The starting design is a 77-residue minibinder for which the model finds no well-defined position on its target, the ribonuclease P protein component from Candidatus Collierbacteria. Every structure and binding effect described here is a computational prediction, not a measurement.

Target sequence: MLSKANRLSLKTDRFRIESEGGTLSSSFFTFLIAPRADISSPIRLTVLVSKKFLVKSSDRHQLKRRLTEILRLNLSKLPGGIDVILIPKRSLLGATTDQILADLIKILNTH

Starting binder sequence: QNPPPLDVRIVEEEDPDGGPRYRIYARGLNLNEFLELQWALQRAMRRARRRGRRHLSEAEARRVIREFLRRVRARRQ

Structure prediction before any mutation:
């Protein structure tokens, strides 16, 4: 869904991002964010939906696909030079796409 | 329009190597402001490491956060 240049691997990148970064919170997400070494590099993103959050694998994949598509469509609005893991909060489960997008744009709109 | 509430908290976590580590939790910041804070903490950490420490003290981290919040509040005026 996301192009390779914008993808994170949870297997290889999560520990580094948790160790080097910090946490930013919005209404619907906890964001784990770490700066990339080269600020001119593109943003890299992934969505983390744990089994503790949604028990059924099909539900986790559906949510990850939905959120990844929202991110893909709005990549041009994001700053480069960072790695971001998006972790949905429980409040997101009742939210419409418009509400989720508004929350993302509020955080993603840096100007 | 009222500015959103700013809330930046330090949460102490154990480093796998047995020392304290601080994670920053923030509300009311946009992404650029959050990155500015991360950069300021990174600079402070580099100074601490040059002096032989693995981590910022809580007092140092709070000072960095206080100074950062002052700048953000002034800029948002």
């Amino acid at each position: 869904m996301l192009s390779k240049a914008n993808r994170l691997s949870l297997k290889t990148d999560r520990f580094r991002i948790e160790s080097e970064g910090g946490t930013l919170s919005s209404s619907f997400f906890t964001f784990l964010i770490a700066p990339r070494a080269d600020i001119s590099s593109p943003i890299r993103l992934t969505v983390l939906v744990s089994k503790k959050f949604l028990v059924k694998s099909s539900d986790r994949h559906q949510l990850k696909r939905r959120l990844t598509e929202i991110l893909r469509l709005n990549l041009s609005k994001l700053p480069g030079g960072i790695d971001v893991i998006l972790i949905p909060k429980r409040s997101l489960l009742g939210a419409t796409t418009d509400q989720i997008l508004a929350d993302l744009i509020k955080i993603l709109n840096t100007h | 329009q009222n500015p959103p509430p700013l809330d930046v908290r330090i949460v102490e976590e154990e480093d796998p190597d047995g020392g304290p580590r601080y994670r920053i939790y923030a509300r009311g910041l946009n992404l650029n402001e959050f990155l500015e804070l991360q950069w300021a903490l990174q600079r402070a950490m580099r100074r601490a490491r040059r002096r032989g420490r693995r981590h910022l003290s809580e007092a140092e981290a709070r000072r960095v956060i206080r100074e950062f919040l002052r700048r953000v509040r002034a800029r948002r005026q």

Each variant is compared with its parent, the best design up to that point. The first carries N32H in the binder's first helix, where N32 has no assignable contacts. With N32H, predicted binding comes out about equal to the parent's. The binder's position remains uncertain, and the mutation is set aside.

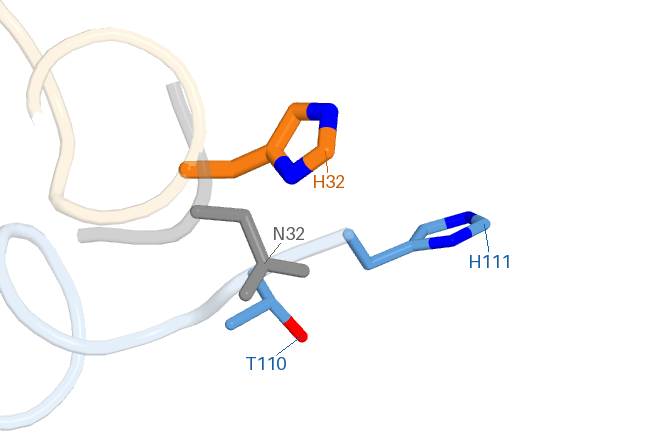
N32H near target T110 and H111, with the old side chain in gray, the new one in orange and target residues in blue. These views use one predicted model apiece and draw its polar contacts as dashes; only those that persist from model to model count as bonds in the text.

L31I changes the neighboring helix residue, whose contacts are likewise undefined. From what the model says, L31I likely enhances binding, and it is carried forward. The binder now settles into place, with I31 against target L108 and a backbone-to-backbone hydrogen bond to target I107. Isoleucine branches closer to the backbone than leucine, a shape that may fit this hydrophobic patch better.

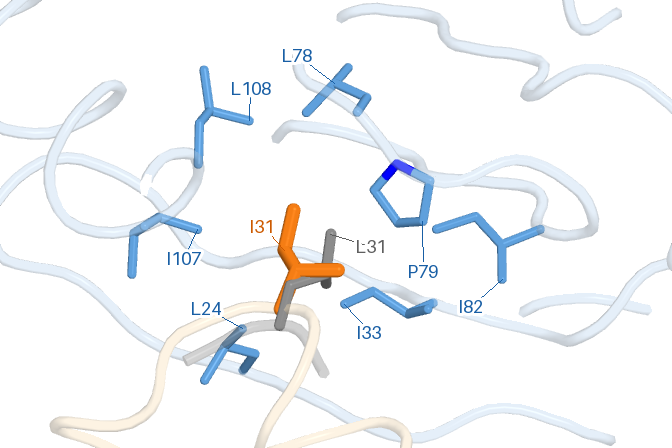
L31I among target I33, I82, I107 and L108.

R21Y replaces an arginine in the binder's second strand that rests on target S19 and hydrogen-bonds to its backbone. If R21Y is engineered into this binder, the target is expected to find it a far looser partner. The variant cannot be placed reliably, perhaps because tyrosine lacks arginine's flexible reach to the backbone.

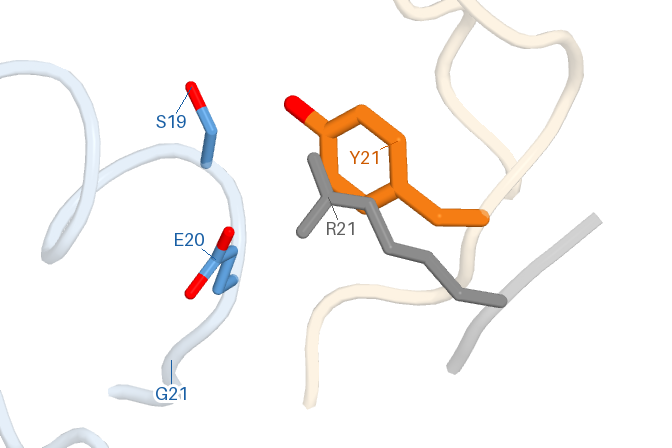
R21Y beside target S19, E20 and G21.

R23F, on the same strand, replaces an arginine that hydrogen-bonds to the backbone of target E18, S19 and G21. Against the parent, R23F likely loses heavily on predicted binding. The binder's position again becomes uncertain. Arginine probably satisfies carbonyls exposed at the end of a target helix, which a phenyl ring cannot do.

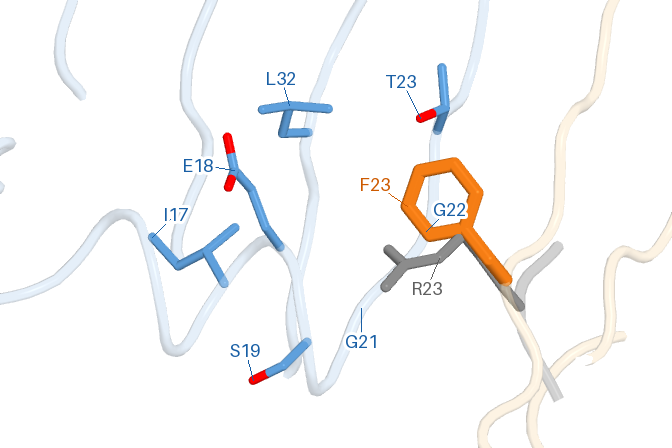
R23F with target E18, S19, G21 and T23.

The next variant combines N32H and W39R in the first helix. In the parent, N32 lies against target T110, and W39 has no consistent target contact. With both mutations, computed binding comes out stronger, and both are kept. H32 hydrogen-bonds to the backbone and side chain of target N109 and touches target H111, while binder R23 gains packing against target E18. Binder R39 finds no regular partner. The contacts point toward histidine, but N32H alone made no evident difference in the starting design, so neither mutation can be credited separately.

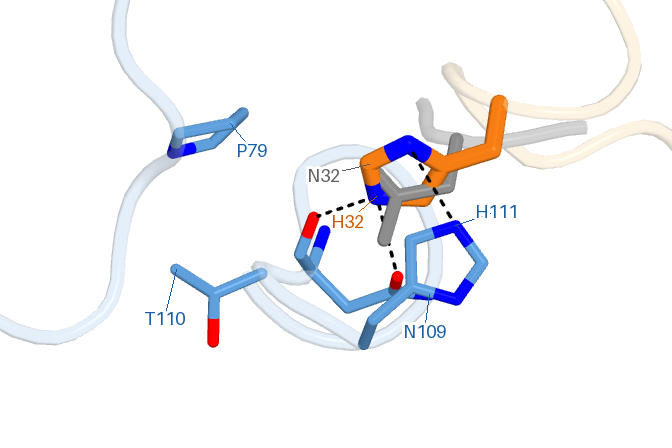
N32H with target P79, N109, T110 and H111.

N30D alters the loop just before that helix, where N30 sits against target I107. The model indicates that N30D likely enhances binding, and this variant becomes the parent. D30 keeps the contact and adds a hydrogen bond to target N109. Aspartate is nearly the same shape as asparagine but a stronger acceptor, which may explain the gain.

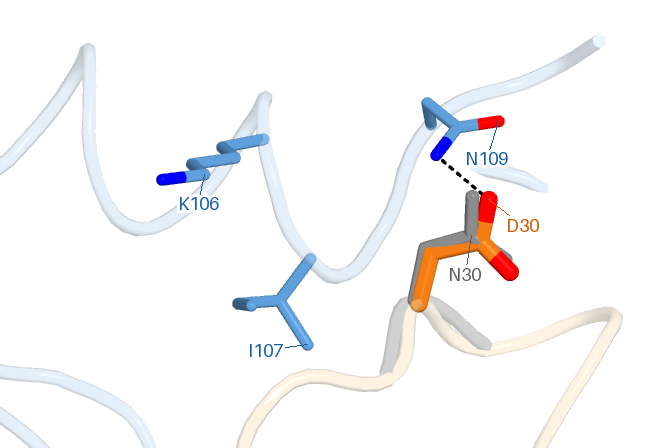
N30D beside target K106, I107 and N109.

R23F is tried on this parent, where R23 lies against target E18 and G22 and hydrogen-bonds to target T23 and the backbone of E18 and G21. With it engineered in, the target is predicted to find the binder a much looser partner. F23 retains only the packing against target E18, suggesting that bulk cannot replace the hydrogen bonds.

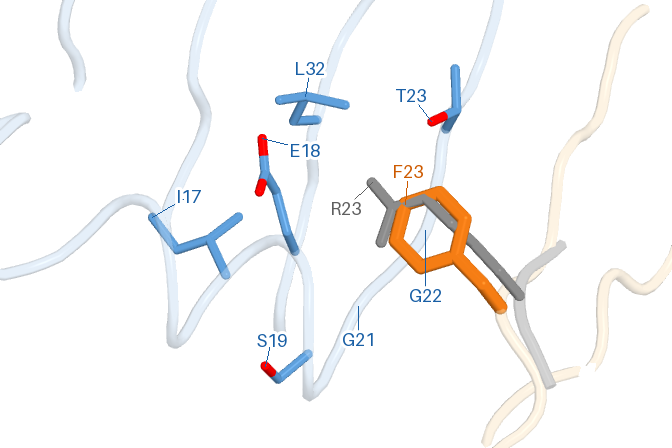
R23F with target E18, G21, G22 and T23.

D30T replaces the loop aspartate that touches target I107 and bonds to target N109. Against the parent, D30T likely loses by a wide margin in the model. T30 only grazes target L24, K106 and I107. Binder H32 also loses its bond to the target N109 side chain, and binder R27 comes near the like charge of target K89. Despite new bonds from binder R23 and H32 to the target backbone, the neutral, branched threonine appears to shift the interface unfavorably.

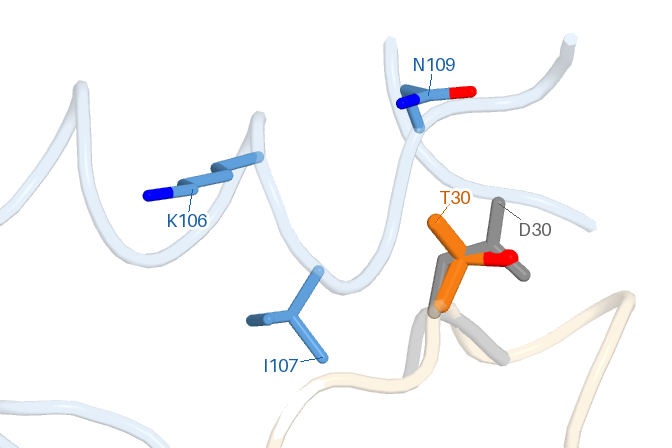
D30T beside target K106, I107 and N109.

R27Y changes a second-strand residue that rests against target S25. With R27Y, modelled binding comes out about level with the parent's, so R27 stays. Y27 touches both S25 and S26 of the target, but extra contact with these small polar residues apparently adds little.

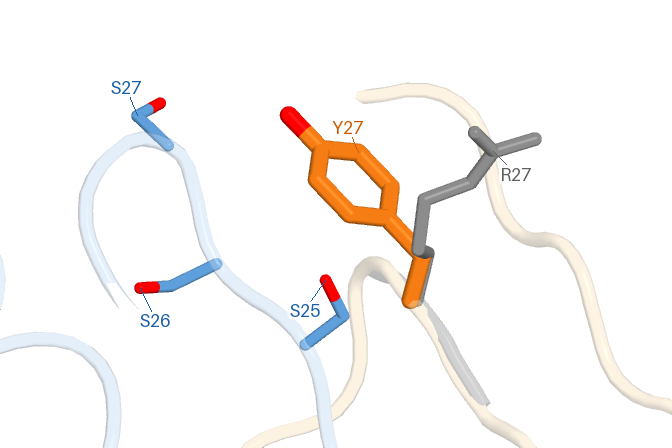
R27Y alongside target S25, S26 and S27.

H32S shortens the helix residue that hydrogen-bonds to target N109 and touches target H111. From what the model says, H32S likely diminishes binding. S32 makes no lasting target contact, and binder L35 loses touch with target P35. Serine is probably too short to span the gap that histidine fills.

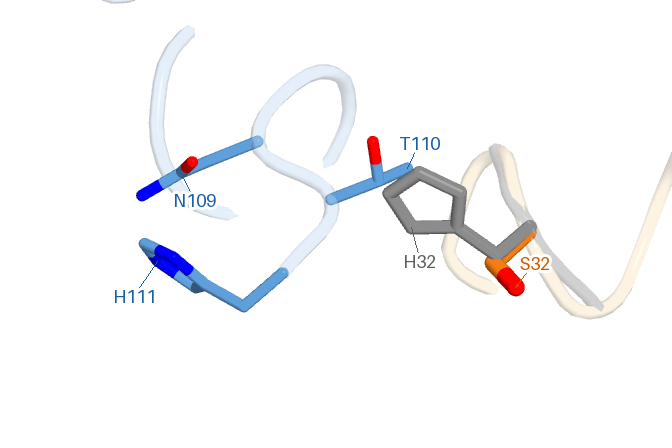
H32S near target N109, T110 and H111.

I31L restores the original leucine where I31 now nestles among target I33, I82, I107 and L108 and shares a backbone hydrogen bond with I107. If this reversion is made, the target is expected to find the binder a far looser partner. Binder L31 touches target I33, P79 and L108 but lacks the backbone bond, and binder D30 loses its bond to target N109. The two side chains are isomers, so shape rather than size seems to decide the fit.

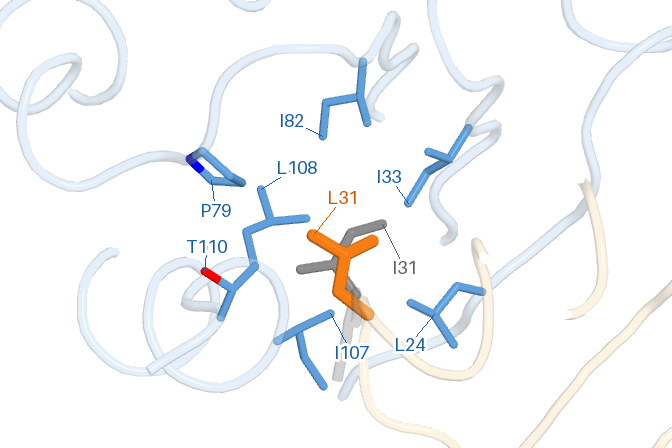
I31L among target I33, P79, I82, I107 and L108.

A26T enlarges a second-strand residue whose backbone pairs with target T23 and S25. Against the parent, A26T likely loses substantially on computed binding. T26 keeps the pairing and adds a bond to the target T23 backbone, and binder R21 gains one to target S19. However, binder R23 loses its bond to target G21, and binder Q38 parts from target E20 and P35. Accommodating the branched side chain may pull these other contacts out of line.

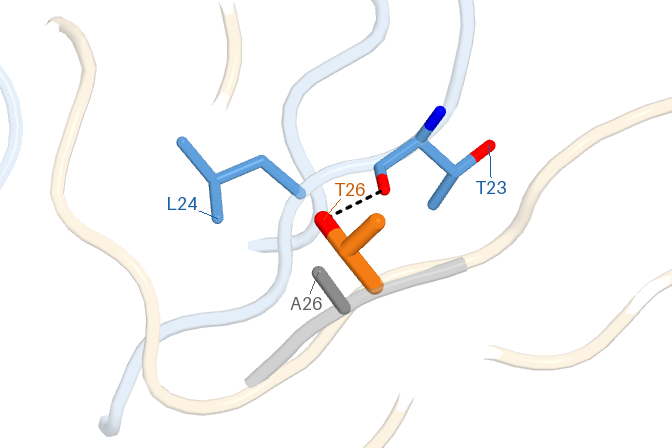
A26T next to target T23 and L24.

L29W puts a large ring in the binder's loop, where L29 only brushes target L24 and I107. With L29W, predicted binding comes out far weaker. W29 makes the same marginal contacts, while binder Q38 again loses target E20 and P35. The local contacts do not explain the size of the drop.

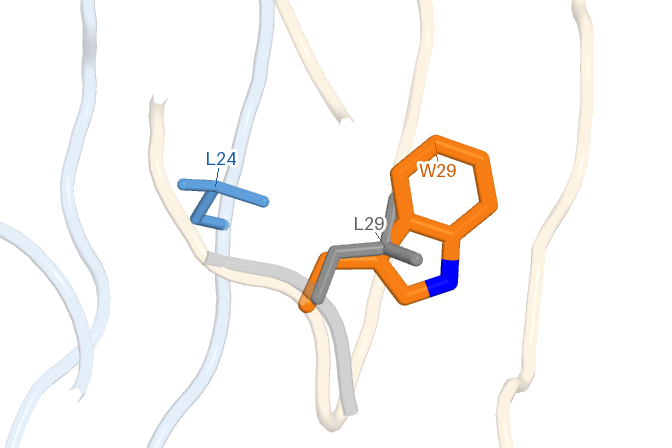
L29W near target L24.

L35V trims a first-helix residue that leans on target P35. According to the model, L35V likely enhances binding, and it is carried forward. V35 instead meets target P79 and I82, binder I31 also reaches target P79, and binder R23 trades packing against target E18 for packing and a backbone bond at target S19. Binder H32 gives up its bonds to target N109. The smaller side chain may seat the helix more snugly on the hydrophobic patch, outweighing that loss.

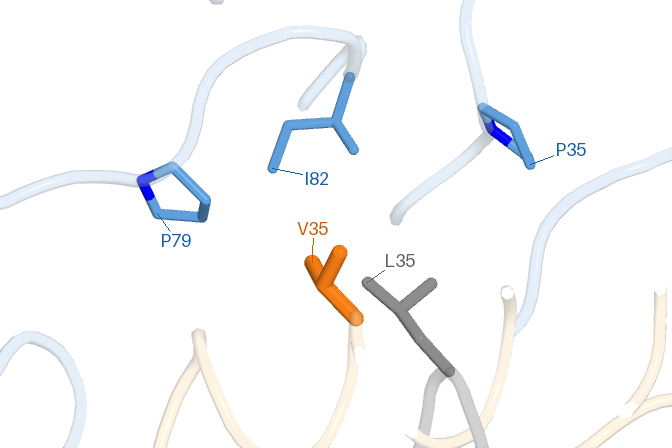
L35V with target P35, P79 and I82.

R23F is tested in the V35 background, where R23 touches target S19 and bonds to the backbone of target E18, S19 and G21. Built into this parent, it is predicted to give the target a far looser partner. No dependable binding position emerges, consistent with a continuing need for hydrogen-bond donors here.

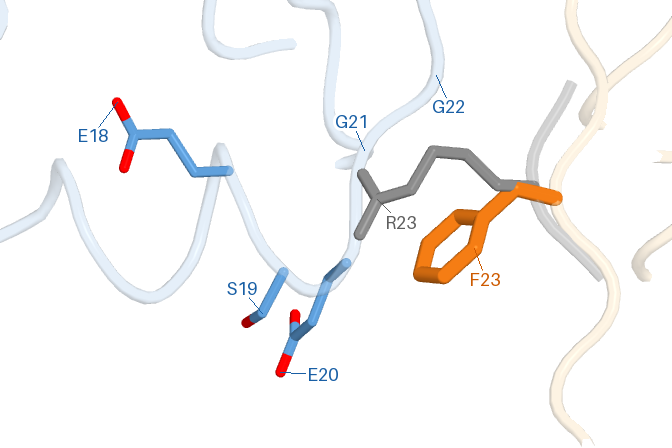
R23F laid onto the parent's pose, with target E18, S19 and G21.

R21Y and L29Q are introduced together. Strand residue R21 bonds to the target S19 backbone, and loop residue L29 lightly contacts target L24 and I107. Against the parent, the pair likely loses heavily on predicted binding. Y21 rests on target S19 without the bond, and Q29 has no consistent contact. Binder R23 loses its hold on target S19 and G21, although binder H32 regains its bonds to target N109. The earlier R21Y result makes tyrosine a plausible cause, but the effect of L29Q is not isolated.

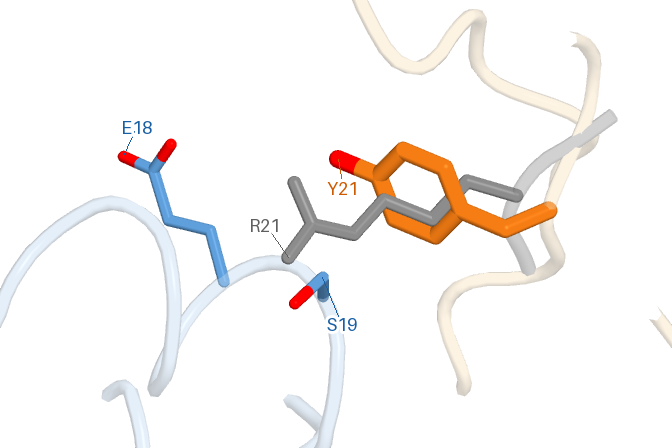
R21Y near target E18 and S19, with the parent laid onto the variant's pose.

R23M substitutes methionine for the arginine bonded to the backbone of target E18, S19 and G21. With R23M, computed binding comes out much weaker than for the parent. The binder no longer has a clear position, which suggests that a long, flexible side chain is insufficient without arginine's charged, hydrogen-bonding tip.

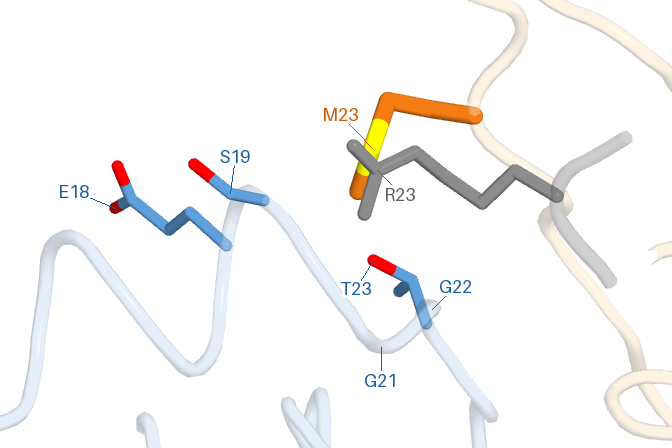
R23M with target E18, S19, G21 and T23.

R21K and I31D change the strand and helix together. R21 bonds to the target S19 backbone, while I31 contacts target I33, P79, I82 and L108 and the backbone of I107. From what the model says, the pair likely diminishes binding sharply. The variant cannot be placed with any certainty. Burying a carboxylate among hydrophobic residues is probably costly, and lysine may bond less well than arginine, but the two effects cannot be separated.

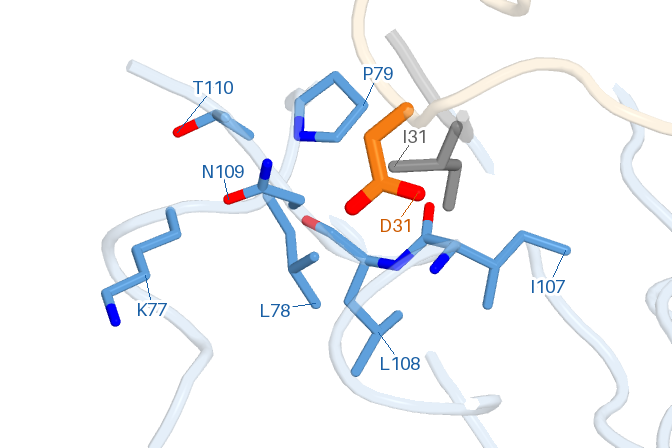
I31D laid onto the parent's pose, with target L78, P79, I107 and L108.

R39M replaces a first-helix arginine that, in this parent, lies against target I39 and hydrogen-bonds to the backbone of target G80. If R39M is engineered in, the target is expected to find the binder a far looser partner. M39 holds no steady contact, binder I31 loses target P79, and binder R23 shifts from target S19 toward E18. Renewed bonds between binder H32 and target N109 do not compensate. Arginine may tether this part of the helix to the target's loops.

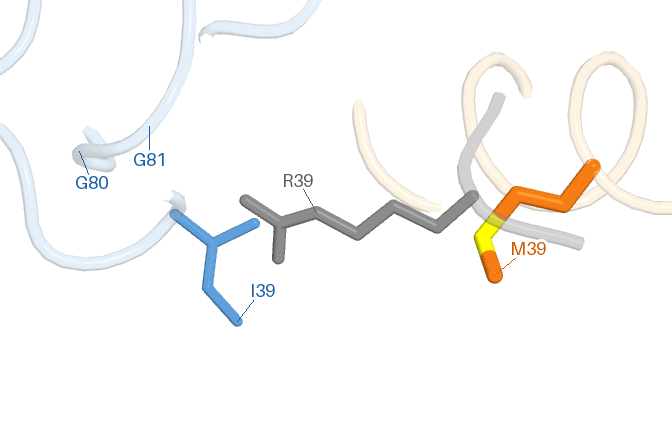
R39M near target I39, G80 and G81.

The best design overall carries N30D, L31I, N32H, L35V and W39R. It has a confidently modelled interface and is predicted to bind far better than the starting design.

Final binder sequence: QNPPPLDVRIVEEEDPDGGPRYRIYARGLDIHEFVELQRALQRAMRRARRRGRRHLSEAEARRVIREFLRRVRARRQ

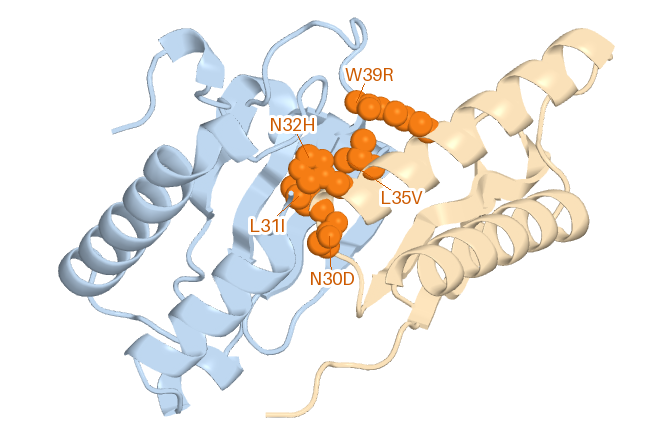
The final complex, with the target in pale blue, the binder in pale orange and side chains that differ from the start as orange spheres.

The predictions favor a binder that pairs a strand with the target's strand and lays a helix over the adjacent hydrophobic patch. On the strand, binder I24 and A26 make backbone bonds to target T23, and A26 also to target S25, with small alanine preferred to threonine at position 26. Arginines at binder positions 21 and 23 donate hydrogen bonds to the target backbone around E18 to G21. Position 27 is more tolerant, accepting arginine or tyrosine.

On the helix, the predictions favor the beta-branched hydrophobic residues I31 and V35 over leucine, both facing target P79 and I82. Histidine suits binder position 32, where it ends up against target L78 and P79 and bonded to the backbone of target K77, and arginine suits position 39, reaching target G80. Binder F34, Q38 and Q42 also contact the target but are untested. In the preceding loop, aspartate is favored at position 30 beside target I107, although its bond to target N109 is absent from the final model.

The changes to avoid, by these predictions, are aromatic or nonpolar replacements for binder R21, R23 and R39, added bulk at positions 26 and 29, threonine at 30, serine at 32, and leucine or probably a charge at 31.